# Designing a minibinder against TusB

Target, the sulfurtransferase complex subunit TusB of Buchnera aphidicola: MLHTLMQSPFKTDMTSLLHFLKPADDFLALQDGVLVSFKKNFFLKLLLTSNANLYVLDADLKARGLINKASDSFLKITYKDFISLTKINKIQMNW

Starting binder, 87 residues: MSRREYSRKLEAIFLAYIEALERGDAAGLRSAQRRFRDLLDEMESERGLSPRDRSNLKLYRLEHEDMRDEYQEAFRERDDERRRRRQ

The predicted pose of the binder on its target:
């Protein structure tokens, strides 16, 4: 399953997101959701515990000047990679 | 709200905290930590808290504890001295 976060974690039901996120799921932060990818972010600890694959859209980090804030635990991906994720995941949940 | 716009206040504190960490600004870290605590105390007492914020309050309390631990670890020397003088 692909989970996408497009808005700030502070505007999102993160408790539900973390409950639904399962091992081997794909999690992509994009738009304002890139805040969860920051180093020293508590949500990062919980996301890592899920054993989901963690991705952040490189273009959205760049557009916000946030490239250097992102944790190495998130794989920075392109729009092409995002399209590939949507193809391999039959079910998508938008947060 | 008006919903008191807790999400905006939470985000502002989070960003201030991250900036203070990057600068090594101990006073900024303490300020962000206190602002976060005070906001969470206000949220906990709020009778009209949105379902989203009520659900997330436990996670925010855990985040606040991590701020305290990280702050103490990174700046323990200066914080210990300042805390003793605040008696």
């Amino acid at each position: 399953m692909l989970h996408t976060l497009m808005q700030s974690p502070f505007k999102t039901d993160m408790t539900s997101l973390l409950h639904f996120l399962k091992p081997a799921d794909d999690f992509l932060a994009l738009q304002d959701g890139v805040l969860v990818s920051f180093k020293k972010n508590f949500f990062l600890k919980l996301l890592l515990t899920s054993n989901a694959n963690l991705y952040v859209l490189d273009a959205d980090l760049k557009a916000r000047g946030l490239i250097n804030k992102a944790s190495d635990s998130f794989l920075k991906i392109t729009y092409k990679d995002f399209i590939s994720l949507t193809k391999i995941n039959k079910i998508q949940m938008n947060w | 709200m008006s919903r008191r716009e807790y999400s905006r206040k939470l985000e502002a504190i989070f960003l201030a905290y991250i900036e203070a960490l990057e600068r090594g600004d101990a006073a900024g870290l303490r300020s962000a930590q206190r602002r976060f605590r005070d906001l969470l105390d206000e949220m906990e007492s709020e009778r009209g808290l949105s379902p989203r914020d009520r659900s997330n309050l436990k996670l925010y309390r855990l985040e606040h504890e991590d701020m305290r631990d990280e702050y103490q670890e990174a700046f323990r020397e200066r914080d210990d001295e300042r805390r003793r003088r605040r008696q």

The site combines TusB's Ser8–Asp13 and Phe38–Asn41 loops with nearby helical residues, including Met14, Thr15, Phe42, Phe43, Lys45 and Lys69. The binder meets it mainly through helices 1 and 3. All structures and outcomes here are computed predictions, untested by experiment. Residues belong to the binder unless marked as TusB's.

## 1. Ile18→Gln/Asn56→Leu

Ile18, on helix 1, grazes TusB Lys39 and Lys69. Asn56, on helix 3, hydrogen-bonds to TusB Thr15 and the nearby backbone. The variant is a predicted regression from the parent, the best design so far.

Gln18 bonds to the backbone of TusB Lys39 and Lys40, while Leu56 only rests against TusB Asp13 and Met14. Losing the asparagine's bonds may outweigh the glutamine's gains, though the edits are not separated.

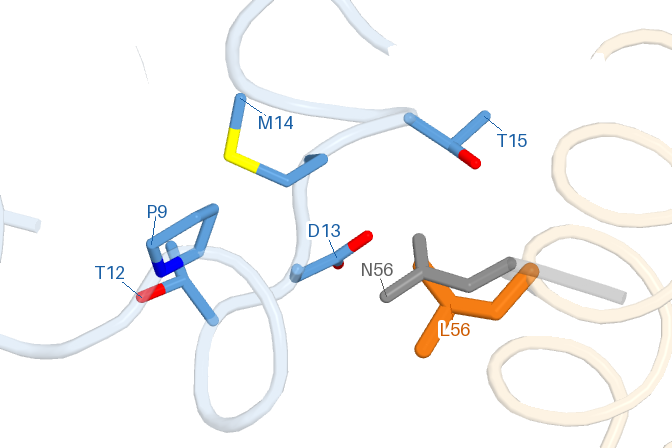
Asn56→Leu beside TusB Pro9 and Thr12–Thr15, with the old side chain gray, the new one orange and target residues blue. Here and below, any dashes link polar atoms that lie close in one sampled model; the description keeps to bonds found in a majority of the models.

## 2. Ser7→Gly

Ser7, on helix 1, lies against TusB Phe10 and Lys11. Predicted affinity goes up, and this variant becomes the parent.

Gly7 hardly touches either residue, but Arg3 gains a hydrogen bond to the TusB Phe10 backbone, and Ile18 settles against TusB Phe38 and Lys69. Glycine usually costs helix stability, but removing the side chain may let this helix seat better.

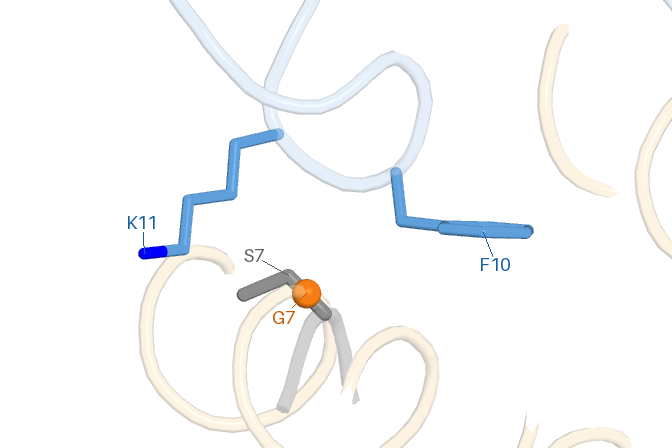
Ser7→Gly beside TusB Phe10 and Lys11.

## 3. Glu19→Tyr

Glu19, on helix 1, just reaches TusB Lys69. Put simply, the edit is predicted to make the binder stick far less tightly.

Tyr19 finds no lasting contact, and the bonds from Arg3 to TusB Phe10 and from Asn56 to TusB Asp13 disappear. The glutamate may supply a useful attraction to the lysine even with little direct contact.

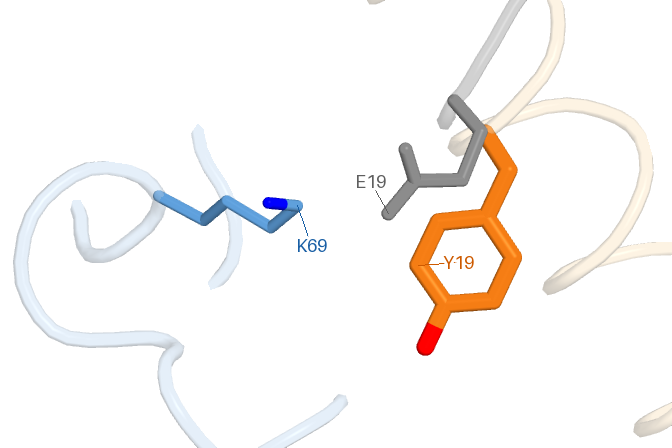
Glu19→Tyr with TusB Lys69.

## 4. Arg3→Trp/Asn56→Tyr

Arg3, early in helix 1, bonds to the TusB Phe10 backbone, and Asn56 bonds to TusB Asp13, Met14 and Thr15. The variant shows much poorer predicted binding.

The binder cannot be placed reliably, so its new contacts are unknown. Tyrosine may be too bulky for the asparagine's niche, but either edit could be responsible.

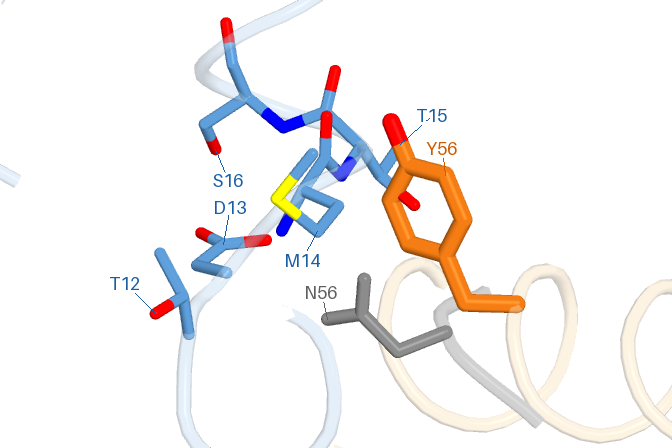
Asn56→Tyr laid onto the parent's pose, beside TusB Thr12–Ser16.

## 5. Arg3→Ile/Glu11→Tyr

Arg3 bonds to the TusB Phe10 backbone, while Glu11, further along helix 1, touches TusB Ser8 and Leu35. Modelled with the target, this variant appears to be a far weaker binder.

No dependable arrangement of the complex emerges. Isoleucine's side chain cannot hydrogen-bond, and a ring at position 11 may crowd the site, but their separate effects are unknown.

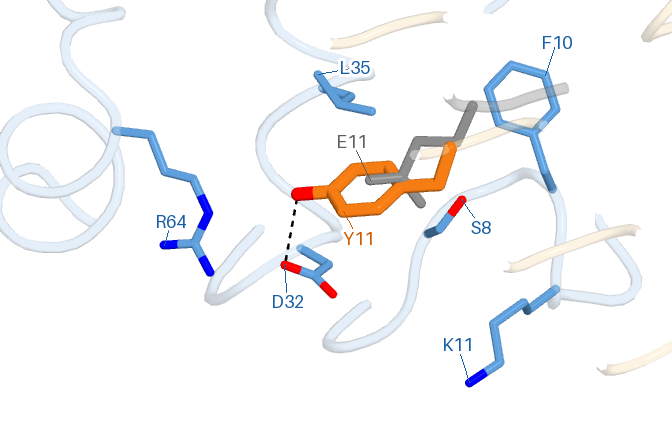
Glu11→Tyr among TusB Ser8, Phe10, Lys11, Asp32, Leu35 and Arg64.

## 6. Glu63→Arg

Glu63, on helix 3, lies against TusB Phe42 and bonds to its backbone. Compared with the parent, predicted binding is judged far worse.

Arg63 still touches that residue but loses the bond, and Arg3 and Ile18 lose contacts too. A long, positive side chain plausibly suits this aromatic patch poorly, particularly with TusB Lys40 and Lys45 nearby.

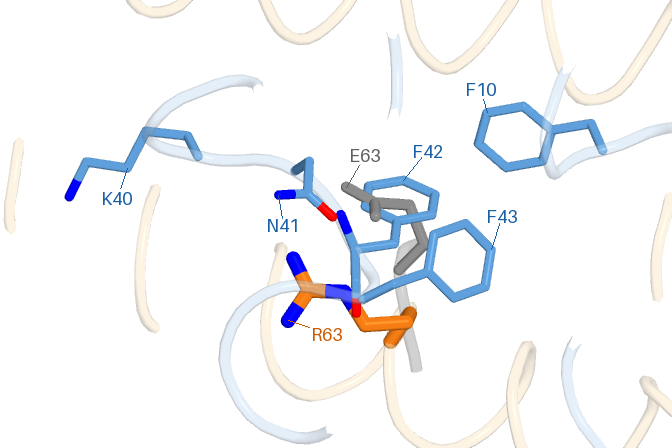
Glu63→Arg with TusB Phe10 and Lys40–Phe43.

## 7. Glu11→Tyr/Arg52→Glu

Glu11 contacts TusB Ser8 and Leu35, and Arg52, on helix 3, rests on TusB Asp13. The pair is a large predicted step back from the parent.

The binder's position is too uncertain to read contacts. Glu52 may repel the target's aspartate. Tyr11 is also suspect, since it appears in variant 5 as well.

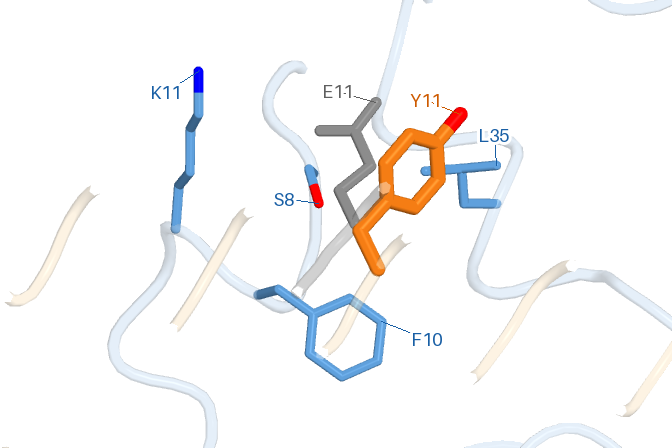
Glu11→Tyr beside TusB Ser8, Phe10, Lys11 and Leu35.

## 8. Arg4→Tyr

Arg4, on helix 1, has no persistent contact with the target. Computed affinity goes down with this edit.

Tyr4 leans on TusB Lys11, but backbone bonds from Arg3 to TusB Phe10 and from Tyr60 to TusB Pro9 are lost. The added contact may disturb the fit along this loop.

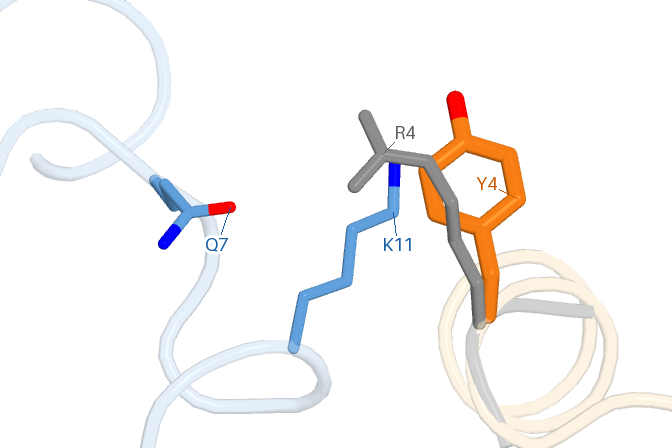
Arg4→Tyr with TusB Gln7 and Lys11.

## 9. Ser55→His

Ser55, on helix 3, only brushes TusB Thr15. In short, the edited binder is expected to hold on much less tightly.

The model gives no trustworthy placement. This single edit suggests that there is little room at position 55, where a ring could push neighbouring Asn56 away from its partners.

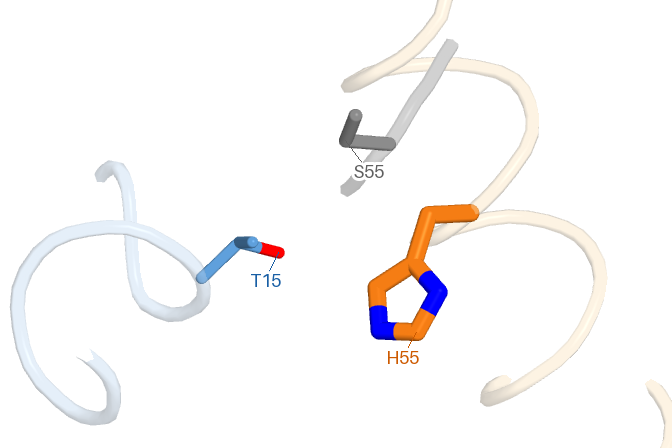
Ser55→His beside TusB Thr15.

## 10. Arg8→Tyr/Asn56→His

Arg8, on helix 1, sits near the like charge of TusB Lys11, and Asn56 bonds to TusB Asp13, Met14 and Thr15. The variant shows far poorer computed binding.

Tyr8 removes the repulsion but scarcely reaches the lysine. His56 keeps bonds to TusB Asp13 and Met14 while losing those to TusB Thr15. Histidine may be an incomplete substitute for the amide, although Tyr8 could contribute to the drop.

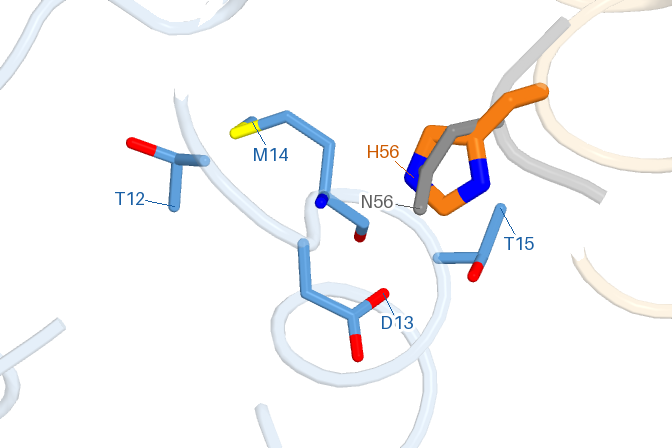
Asn56→His with TusB Thr12–Thr15.

## 11. Leu10→Asp/Asn56→Tyr

Leu10, on helix 1, presses against TusB Phe10, and Asn56 bonds along TusB Asp13–Thr15. In the modelled complex, this variant seems a much weaker binder.

Its binding geometry is unresolved. Burying a charge against a phenyl ring is probably costly, and Tyr56 raises the same concern about bulk as in variant 4.

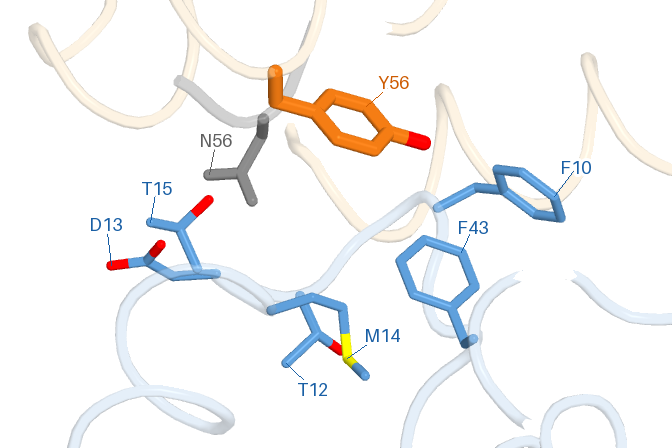
Asn56→Tyr laid onto the parent's pose, with TusB Phe10, Thr12–Thr15 and Phe43.

## 12. Ile18→His/Glu22→Asp

On helix 1, Ile18 touches TusB Phe38, Lys40 and Lys69, and Glu22 forms a salt bridge with TusB Lys69. Predicted binding is judged better than the parent's, and both edits are carried forward.

His18 keeps only the TusB Phe38 contact, and Asp22 preserves the salt bridge. Ring-against-ring packing or a shorter, less flexible acid may help, but the contacts do not clearly explain the gain.

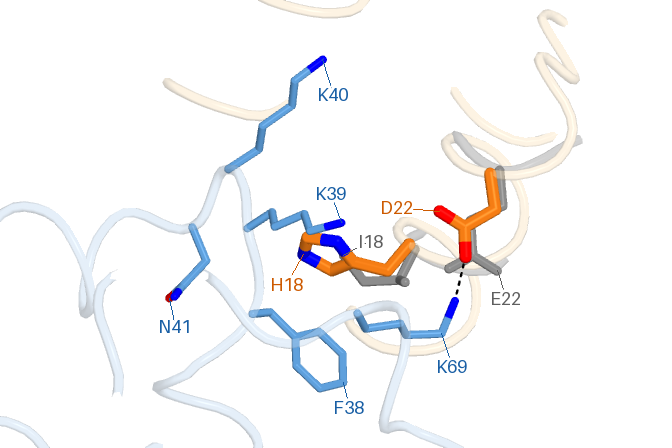
Ile18→His/Glu22→Asp with TusB Phe38–Asn41 and Lys69.

## 13. Arg52→Ala/Tyr60→Trp

Arg52 now forms a salt bridge with TusB Asp13. Tyr60, also on helix 3, contacts TusB Phe10 and Phe43 and bonds to the backbone of TusB Pro9 and Phe10. The prediction is a regression from the parent.

Ala52 loses touch with the target, while Trp60 keeps the aromatic contacts without the backbone bonds. Either loss of polar contact could account for the result.

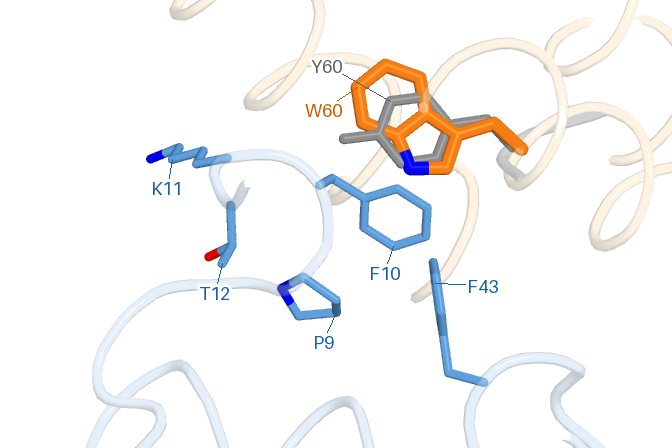
Tyr60→Trp with TusB Pro9–Thr12 and Phe43.

## 14. Arg3→Lys/Leu10→Asp

Both original residues engage TusB Phe10, Arg3 by a backbone bond and Leu10 by packing. Predicted affinity falls sharply.

No reliable pose is found. Lysine conserves the charge at position 3, so Asp10, shared with variant 11, is the likelier cause, though it is not tested alone.

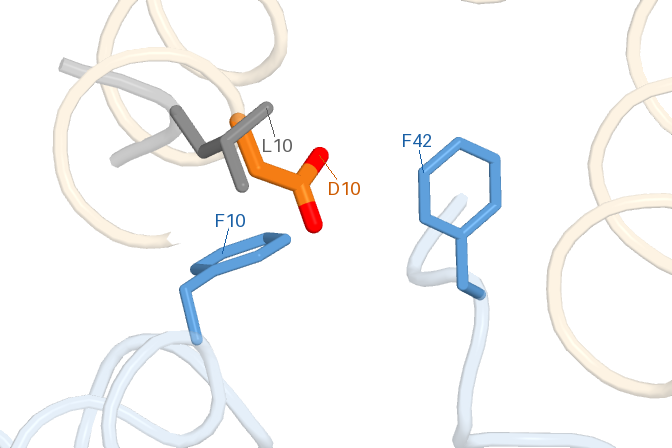
Leu10→Asp with TusB Phe10 and Phe42.

## 15. Arg52→Lys/Glu63→Met

Arg52 pairs with TusB Asp13, and Glu63 touches TusB Phe42 and bonds to its backbone. Put simply, the edits are predicted to make the binder stick more tightly, and the variant becomes the parent.

Lys52 still touches TusB Asp13, without the salt bridge. Met63 gives up the backbone bond and nestles among TusB Phe10, Phe42 and Phe43. A flexible, nonpolar side chain probably suits this cluster better than glutamate or arginine, although Lys52 may share the credit.

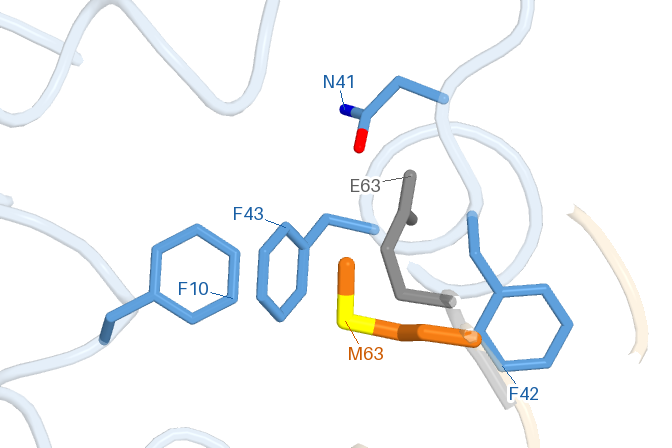
Glu63→Met with TusB Phe10 and Asn41–Phe43.

## 16. His64→Gln/Glu70→Gln

On helix 3, His64 has no regular target contact, and Glu70 grazes TusB Lys40. The variant shows essentially unchanged predicted binding, so the parent is kept.

Gln64 stays clear of the target, and Gln70 only skims TusB Lys40 and Lys45, suggesting that both positions are peripheral. Arg3 loses its backbone bond while Lys52 gains one to TusB Phe10, so the Arg3 bond seems dispensable here.

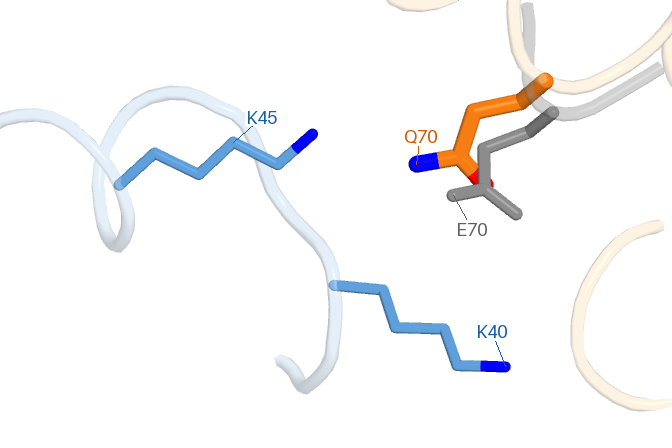
Glu70→Gln with TusB Lys40 and Lys45.

## The resulting design

The best design is variant 15: MSRREYGRKLEAIFLAYHEALDRGDAAGLRSAQRRFRDLLDEMESERGLSPKDRSNLKLYRLMHEDMRDEYQEAFRERDDERRRRRQ

It carries Ser7→Gly/Ile18→His/Glu22→Asp/Arg52→Lys/Glu63→Met. It is predicted to bind far better than the starting design, with a confidently modelled interface.

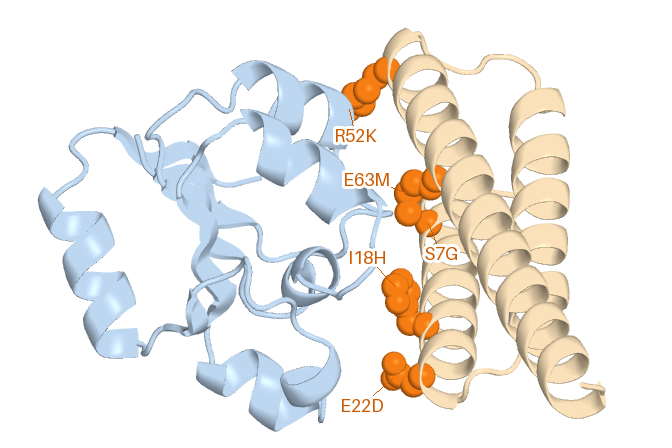
The whole final complex, with TusB pale blue, the binder pale orange and side chains that differ from the start as orange spheres.

## What TusB wants from a binder

The predictions favor nonpolar and aromatic cover for the target's phenylalanines. Leu10, Phe14, Phe36, Tyr60 and Met63 surround TusB Phe10. Leu59, Leu62 and Met63 meet TusB Phe42, while Phe14, Leu15 and His18 meet TusB Phe38.

Around this core, they favor compact side chains: glycine at 7, serine at 55 and asparagine at 56, which bonds along TusB Asp13–Thr15. Acids face the target's lysines, with Glu19 and Asp22 at TusB Lys69 and Asp66 at TusB Lys45. A basic residue at 52 sits by TusB Asp13.

Single edits argue against tyrosine at 4 or 19, histidine at 55 and arginine at 63. Paired edits argue, less directly, against aspartate at 10, tyrosine at 11 and replacing Asn56. As positions 19 and 55 show, a residue that hardly touches the target in a model is not necessarily free to change.